Researcher: The target is a LuxR family transcriptional regulator from a Nitrospirota bacterium: MTARRPGKVKHTAHAADMKHARRVTPRLTPRERQVLSLVAHGYTSRQIGEKLGISPRTAETHRVNIGRRLGIRNVAQMVRYAIENKL

The starting antibody Fv, numbered sequentially along each chain, is: VH: QVQLQQSGPRLVRPSQTLSLTCAISGDSVNRYKAQWSWIRQSPSRGLEWLGRTFWVLQWINDYAVSVKSRITVNPDTSRNQFTLQLNSVTPEDTALYYCARSVPGPGDYNKGLDYWGQGTLVTVSS VL: QSALTQPASVSGSPGQSITISCTGTSSNIGYNDLVSWYQQHPDKAPKVLLYEVSKRPSGVSSRFSGSKSGNTASLTISGLQAEDQADYHCSSQDSSDQLVFGGGTKLTVL

Here is the predicted structure of the unmutated complex.
């Protein structure tokens, strides 16, 4: 189940209530979803790398890409997103 | 001490599903972080990794892009084994199939495939 | 076609050293150090010789060494012995977490 309503915004930005429909939120790759789940369990990039059999550099790249796709800047926001999306 | 014993049919007709089993002794399929892979080998393609399954708080499957639409790798903890299903086979799927394990060690992220099954030659032919 | 390029064959005499190359791209060999080498004798499964470029599993002779520069990994076998006659495969886990192999190199000990 997709997690949240995109900006329906009323207060506005308003932008919201035009004929322009924003129907689909970005999807994470399967690996990105797995990485996000491990982030939500409190693991560092090093620990994630060890658990997935990938380097810490690769794990950190996945975390950066998750942040870019979701517009999220920090671990707390990633944890909140994972909980809201039942990851 | 770790042994991987393969079983499954050696002849499969085109369009059918190829199914192989890898039984594990001396280790557990749900051993934390241990990765269980299928690899095949043919004269024209050499060694080709097909996919893997592993347990890290959840079951994770990774599949090779070339077969992703046709492959399933399933662990079975009650029988301590894992299986390969490859759907819609053609003669190009004829190969020697191996199962193998990879386990990260202390200070290592990936130790390569350290134990392999004995191999199963599968022929796809009418 | 193999994602990683190895010479099809190499040869050497007993006691010599030989090197087998494995060339990929910045997305695999050049991306990380998850590079392994396997030895395969006829009718046998491959056996891991090196992992993470240059690390040896317990029981593998120190005659086998590995290195990497840029997009090319190398396996060096020193003090060649008759038993080293085999096929050698490199592998890399790439930036998309795919495991890819080289085409293999047949080593002949003369």
């Amino acid at each position: 189940m997709t997690a949240r309503r995109p900006g329906k915004v009323k207060h506005t930005a308003h932008a919201a209530d035009m004929k322009h429909a924003r129907r689909v939120t970005p999807r994470l790759t399967p690996r990105e979803r797995q990485v996000l789940s491990l982030v939500a369990h409190g693991y560092t990039s090093r620990q994630i790398g060890e658990k997935l059999g990938i380097s810490p550099r690769t794990a950190e790249t996945h975390r950066v890409n998750i942040g870019r796709r979701l517009g999220i800047r920090n671990v707390a926001q990633m944890v909140r997103y994972a909980i809201e999306n039942k990851l | 001490q770790v042994q991987l014993q393969q079983s499954g049919p050696r002849l499969v007709r085109p369009s059918q599903t190829l199914s192989l089993t890898c039984a594990i002794s001396g280790d557990s399929v749900n051993r934390y972080k241990a990765q269980w892979s299928w690899i095949r080998q043919s004269p024209s393609r050499g060694l080709e990794w097909l996919g893997r399954t592993f347990w890290v708080l959840q079951w994770i499957n990774d599949y090779a892009v070339s077969v992703k639409s046709r492959i399933t790798v399933n662990p079975d903890t009650s029988r301590n084994q894992f299986t390969l299903q490859l759907n819609s086979v053609t003669p190009e799927d004829t190969a020697l199939y191996y199962c193998a394990r990879s386990v990260p060690g202390p200070g290592d992220y990936n130790k390569g495939l350290d134990y392999w099954g004995q191999g199963t030659l599968v022929t796809v032919s009418s | 076609q193999s994602a990683l390029t190895q010479p099809a064959s190499v040869s050497g005499s007993p006691g010599q050293s030989i090197t087998i190359s494995c060339t990929g791209t910045s997305s695999n060999i050049g991306y990380n150090d998850l590079v392994s080498w396997y030895q395969q004798h006829p009718d046998k499964a491959p056996k891991v010789l090196l992992y993470e470029v240059s690390k040896r599993p317990s029981g593998v002779s120190s005659r086998f060494s590995g290195s990497k520069s840029g997009n090319t990994a190398s396996l060096t076998i020193s003090g060649l012995q008759a038993e080293d006659q085999a096929d050698y495969h490199c592998s890399s886990q790439d930036s998309s977490d795919q495991l890819v192999f080289g085409g293999g190199t047949k080593l002949t000990v003369l």

Modeller: All structures and binding changes here are computed predictions, not laboratory measurements.

Researcher: Does VL Q93F improve binding over the starting sequence?

Modeller: No, predicted binding declines. In CDR-L3, the glutamine hydrogen-bonds to the backbone of target G53. A phenylalanine side chain cannot, which may explain the loss, though the mutant has no reliable pose. The start remains the parent sequence.

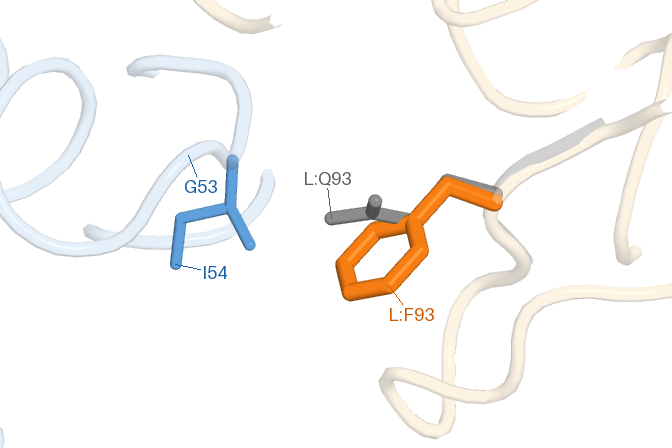
VL Q93F beside target G53 and I54, with the old side chain gray, the new one orange and target residues blue. These views use one predicted model apiece and draw its polar contacts as dashes; only those that persist from model to model count as bonds in the text.

Researcher: How does VH Y32D+Q35F change affinity?

Modeller: It probably raises it, and this mutant becomes the parent sequence. In CDR-H1, VH D32 turns a hydrogen bond to target K51 into a salt bridge. VH F35 trades a hydrogen bond to the target L52 backbone for packing against target K51, L52 and G53. Nearby, VH K33 leaves target K51 for a salt bridge with E50, and VH R52 picks up the target L52 backbone. Charge pairing and broader packing could both contribute.

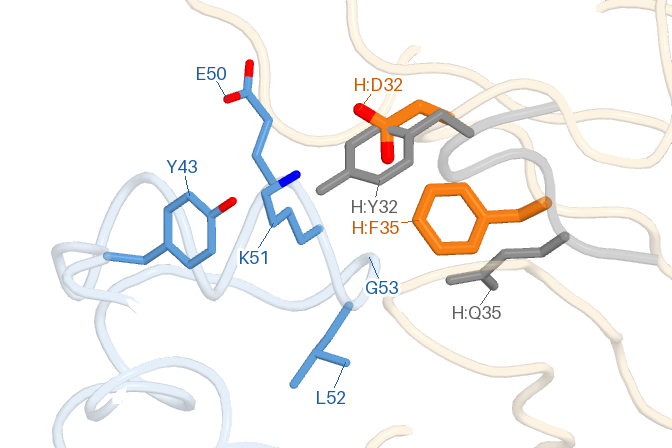
VH Y32D+Q35F with target Y43, E50, K51, L52 and G53.

Researcher: Does VH D32T + VL G30R impair binding?

Modeller: Yes, modelled binding is impaired. VH T32 loses the salt bridge to target K51. In CDR-L1, VL G30 only grazed target R57, and arginine finds no lasting partner. VL Y31 also loses its backbone hydrogen bond to target R57, and VH R52 its bond to target G53. Either mutation could be responsible, and neither is kept.

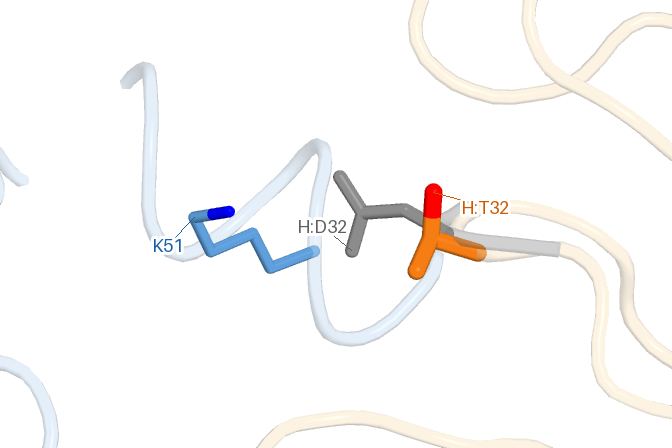
VH D32T with target K51.

Researcher: What is the net effect of VH F35M+D108H?

Modeller: A large predicted loss, with no dependable pose. Flexible methionine replaces the ring lying against target K51 to G53, while histidine replaces a CDR-H3 aspartate that only brushed target R46 and E50. Losing the ring seems the likelier cause, but this pair cannot establish that.

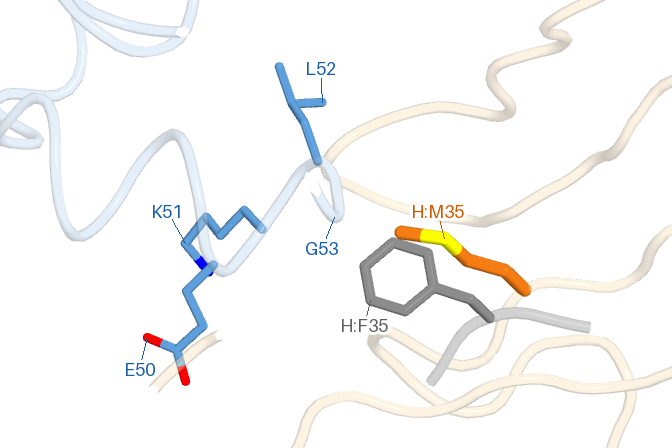
VH F35M with target E50 through G53.

Researcher: Would binding suffer with VH L57N+D108S?

Modeller: No, it is expected to improve, so both mutations join the parent sequence. In CDR-H2, VH L57 rested against target L38 and H41, whereas asparagine makes no stable contact. VH S108 only skims target E50. The contacts do not explain the gain, although removing a negative charge near that glutamate might ease repulsion.

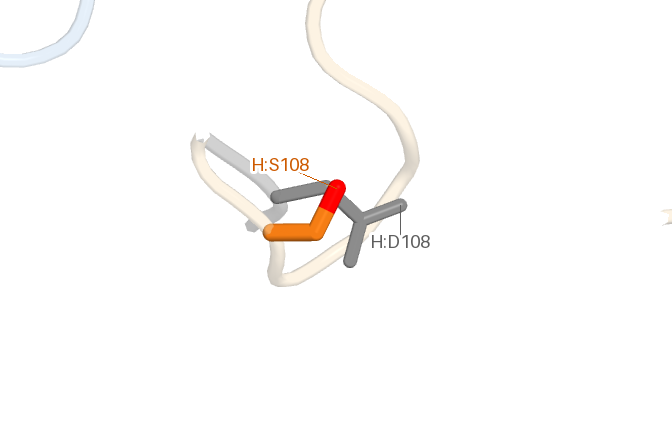
VH D108S, with no target residue close enough to draw.

Researcher: How does VH R52S+P104H rank against the parent sequence?

Modeller: Far below it in predicted binding. VH R52, in CDR-H2, hydrogen-bonds to the backbone of target L52 and G53, despite lying near the positive target R31. Serine is probably too short to do that. VH P104, in CDR-H3, had only a glancing contact with target E50. The mutant cannot be placed reliably, so each mutation's share is unclear.

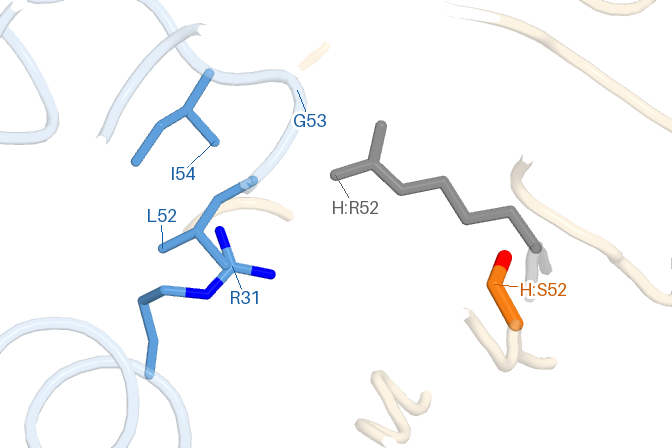
VH R52S with target R31, L52, G53 and I54.

Researcher: Does VH F35L improve on the parent sequence?

Modeller: No, computed binding falls sharply, and the pose becomes uncertain. This single mutation shows that a hydrophobic side chain is not enough here. Branched leucine presumably cannot reproduce the flat face that phenylalanine lays against target K51, L52 and G53.

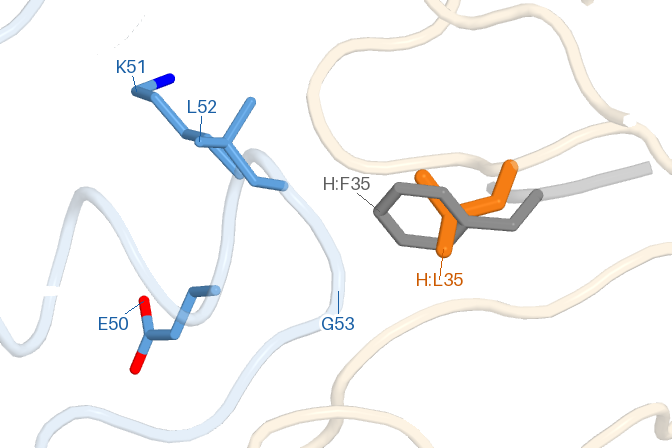
VH F35L with target E50 through G53.

Researcher: What does VH I60T + VL Q93A do to affinity?

Modeller: It probably lowers it. In CDR-H2, VH T60 hydrogen-bonds to target Q34, where isoleucine packed. VL A93 gives up both the hydrogen bond to the target G53 backbone and packing on target I54, while VH V56 shifts from target K51 to L52. The new polar contact apparently does not repay those losses.

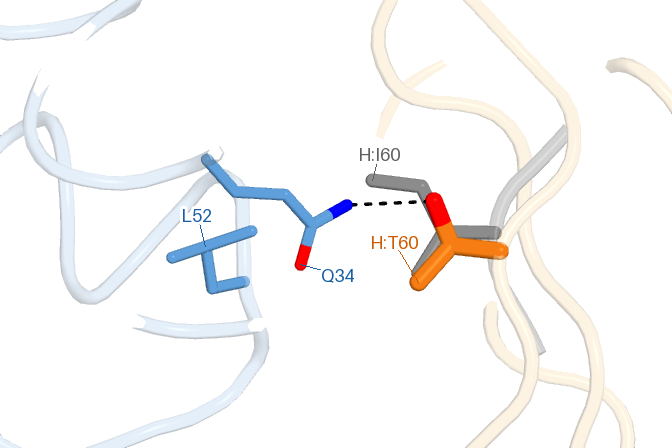
VH I60T with target Q34 and L52.

Researcher: Is binding impaired by VH F54W + VL L34A?

Modeller: Yes, severely, in the prediction. VH F54 in CDR-H2 sits against target L52, and VL L34 in CDR-L1 against target I54 and S55. Tryptophan may fit the first site poorly and alanine may leave a gap at the second, but there is no trustworthy pose to confirm either.

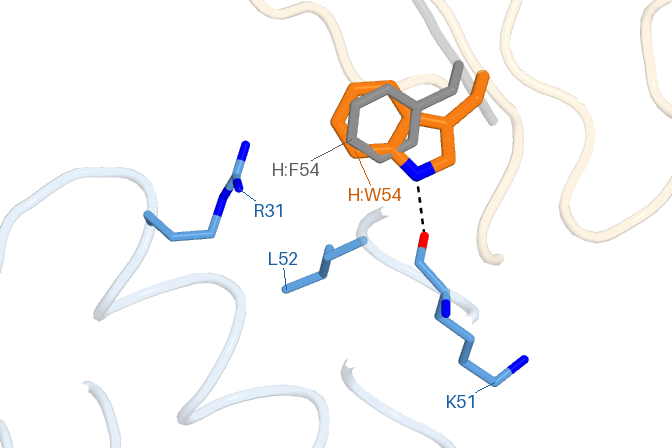
VH F54W with target R31, K51 and L52.

Researcher: What is the net result of VH F35Y?

Modeller: A large loss in modelled binding. Tyrosine still packs against target L52 and G53, though no longer K51, and adds hydrogen bonds to the backbone of target E50 and G53. VH Y109 also gains one to target R46. These contacts do not account for such a drop. Perhaps burying the hydroxyl costs more than its bonds return.

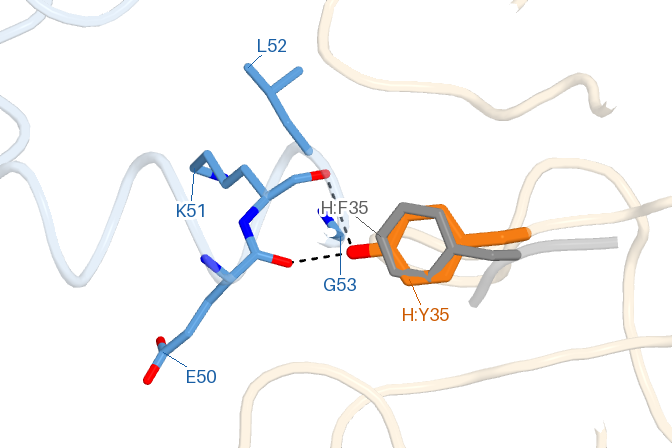
VH F35Y with target E50 through G53.

Researcher: If VL G30Y were made, would binding suffer?

Modeller: Yes, it is predicted to suffer. Glycine hardly reached target R57, and tyrosine makes no persistent contact. Its neighbour VL Y31 loses packing on target T58 and a hydrogen bond to target T61. Since the mutant carrying arginine here also disturbed VL Y31, glycine may permit the loop shape that positions it.

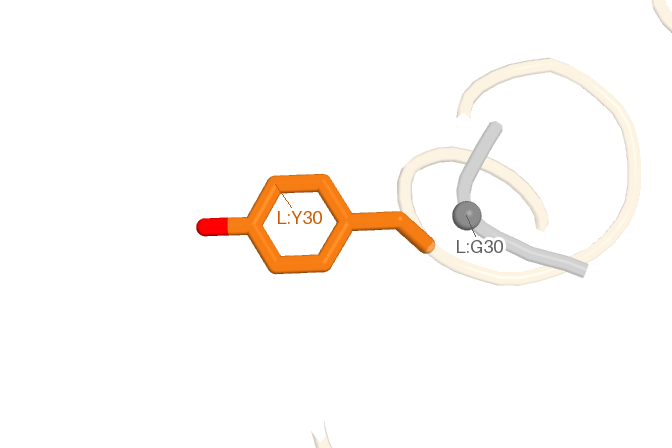
VL G30Y, with the old binder laid onto the new pose and no target residue near enough to draw.

Researcher: Where does VH K33D+F35H rank?

Modeller: Below the parent sequence in computed binding. The charge reversal at VH 33 swaps a salt bridge with target E50 for one with target K51. VH H35 hydrogen-bonds to the target K51 backbone but packs only against L52. Narrower packing by a more polar ring may be the cost, though the changed salt bridge could matter too.

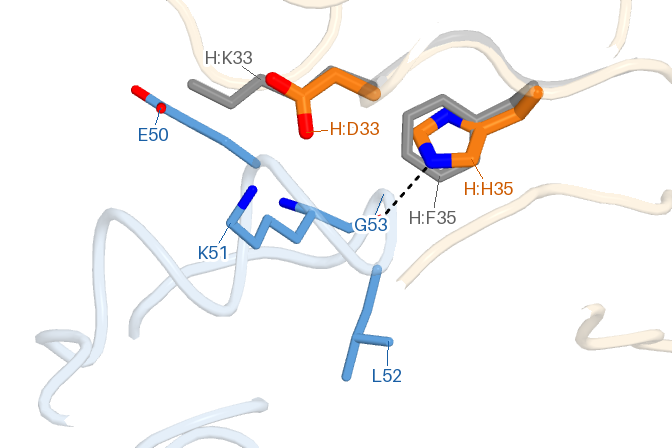
VH K33D+F35H with target E50 through G53, the old binder laid onto the new pose.

Researcher: Does VH R52D+V56D bind better than the parent sequence?

Modeller: No, predicted binding declines steeply, leaving no credible pose. Aspartate at VH 52 might seem suited to nearby target R31, but it cannot donate arginine's hydrogen bonds to the target backbone. The other aspartate replaces a CDR-H2 valine that packed against target K51. Both mutants lacking VH R52 fare badly, though neither isolates it.

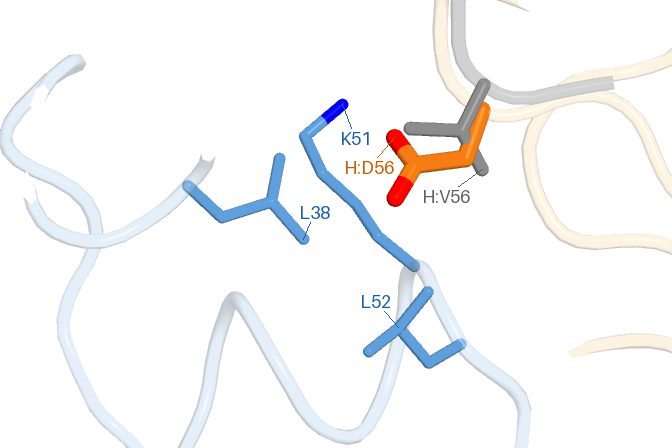
VH V56D with target L38, K51 and L52, the mutant laid onto the earlier design's pose.

Researcher: How does VH F54L + VL Q93M change affinity?

Modeller: It is predicted to lower it greatly. Leucine removes the aromatic ring resting against target L52. Methionine is about as long as glutamine, but lacks the amide that hydrogen-bonds to the target G53 backbone. Either loss could matter, and with the pose in doubt, the new contacts are unknown.

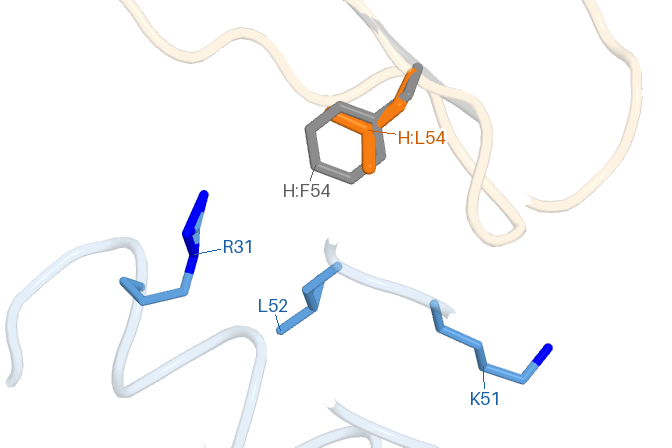
VH F54L with target R31, K51 and L52, the mutant laid onto the earlier design's pose.

Researcher: Does VH P104S impair binding?

Modeller: No, it improves predicted binding, and the mutation is kept. Proline scarcely met target E50, whereas serine packs against it and hydrogen-bonds to its backbone. The VH G107 backbone also bonds to target E50, and VH Y109 gains packing on target G49 and E50, although VL Q93 loses its packing on target I54. Replacing rigid proline with a small polar residue may let CDR-H3 settle closer.

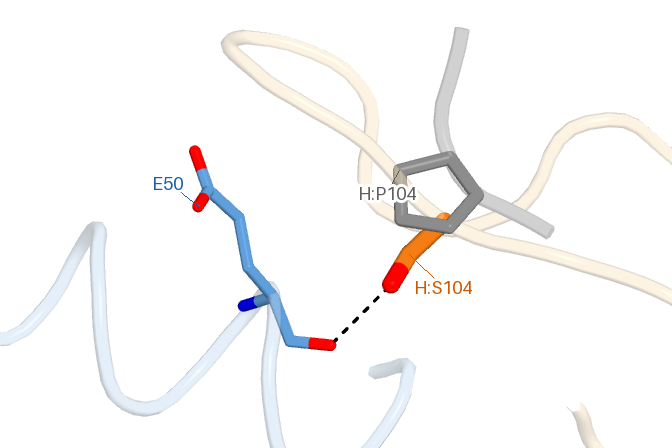
VH P104S with target E50.

Researcher: Which design is best overall?

Modeller: VH Y32D+Q35F+L57N+P104S+D108S, with VL unchanged. It is predicted to bind far better than the start, with a confidently modelled interface.

Its sequence is: VH: QVQLQQSGPRLVRPSQTLSLTCAISGDSVNRDKAFWSWIRQSPSRGLEWLGRTFWVNQWINDYAVSVKSRITVNPDTSRNQFTLQLNSVTPEDTALYYCARSVSGPGSYNKGLDYWGQGTLVTVSS VL: QSALTQPASVSGSPGQSITISCTGTSSNIGYNDLVSWYQQHPDKAPKVLLYEVSKRPSGVSSRFSGSKSGNTASLTISGLQAEDQADYHCSSQDSSDQLVFGGGTKLTVL

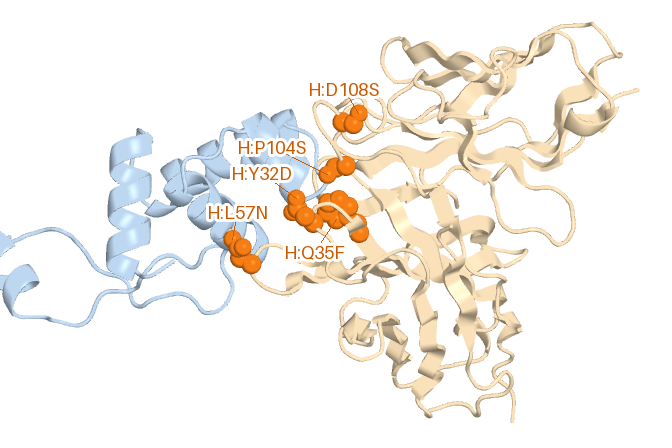
The final complex, with the target pale blue, the binder pale orange and side chains that differ from the start as orange spheres.

Researcher: What does this target want from a binder?

Modeller: The predictions favor a close fit around target E50 to I54. The clearest preference is phenylalanine at VH 35, where even leucine or tyrosine does far worse. They also favor side chains that hydrogen-bond to the target backbone: VH S104, VL Q93 and, on evidence from paired mutations, VH R52.

Support for the other contacts is less direct. VH K33 pairs with target E50, and VH D32 is retained, although its salt bridge to target K51 is not evident in the final model. VH F54, V56 and I60 and VL L34 supply hydrophobic packing. VH Y109 and VL Y31 add aromatic contacts, and VH D62 and VL D97 pair with target R31, but those four are never varied.

The predictions argue against bulky replacements for VL G30, against giving up bonds to the target G53 backbone, and against assuming that extra hydrogen bonds make up for lost packing.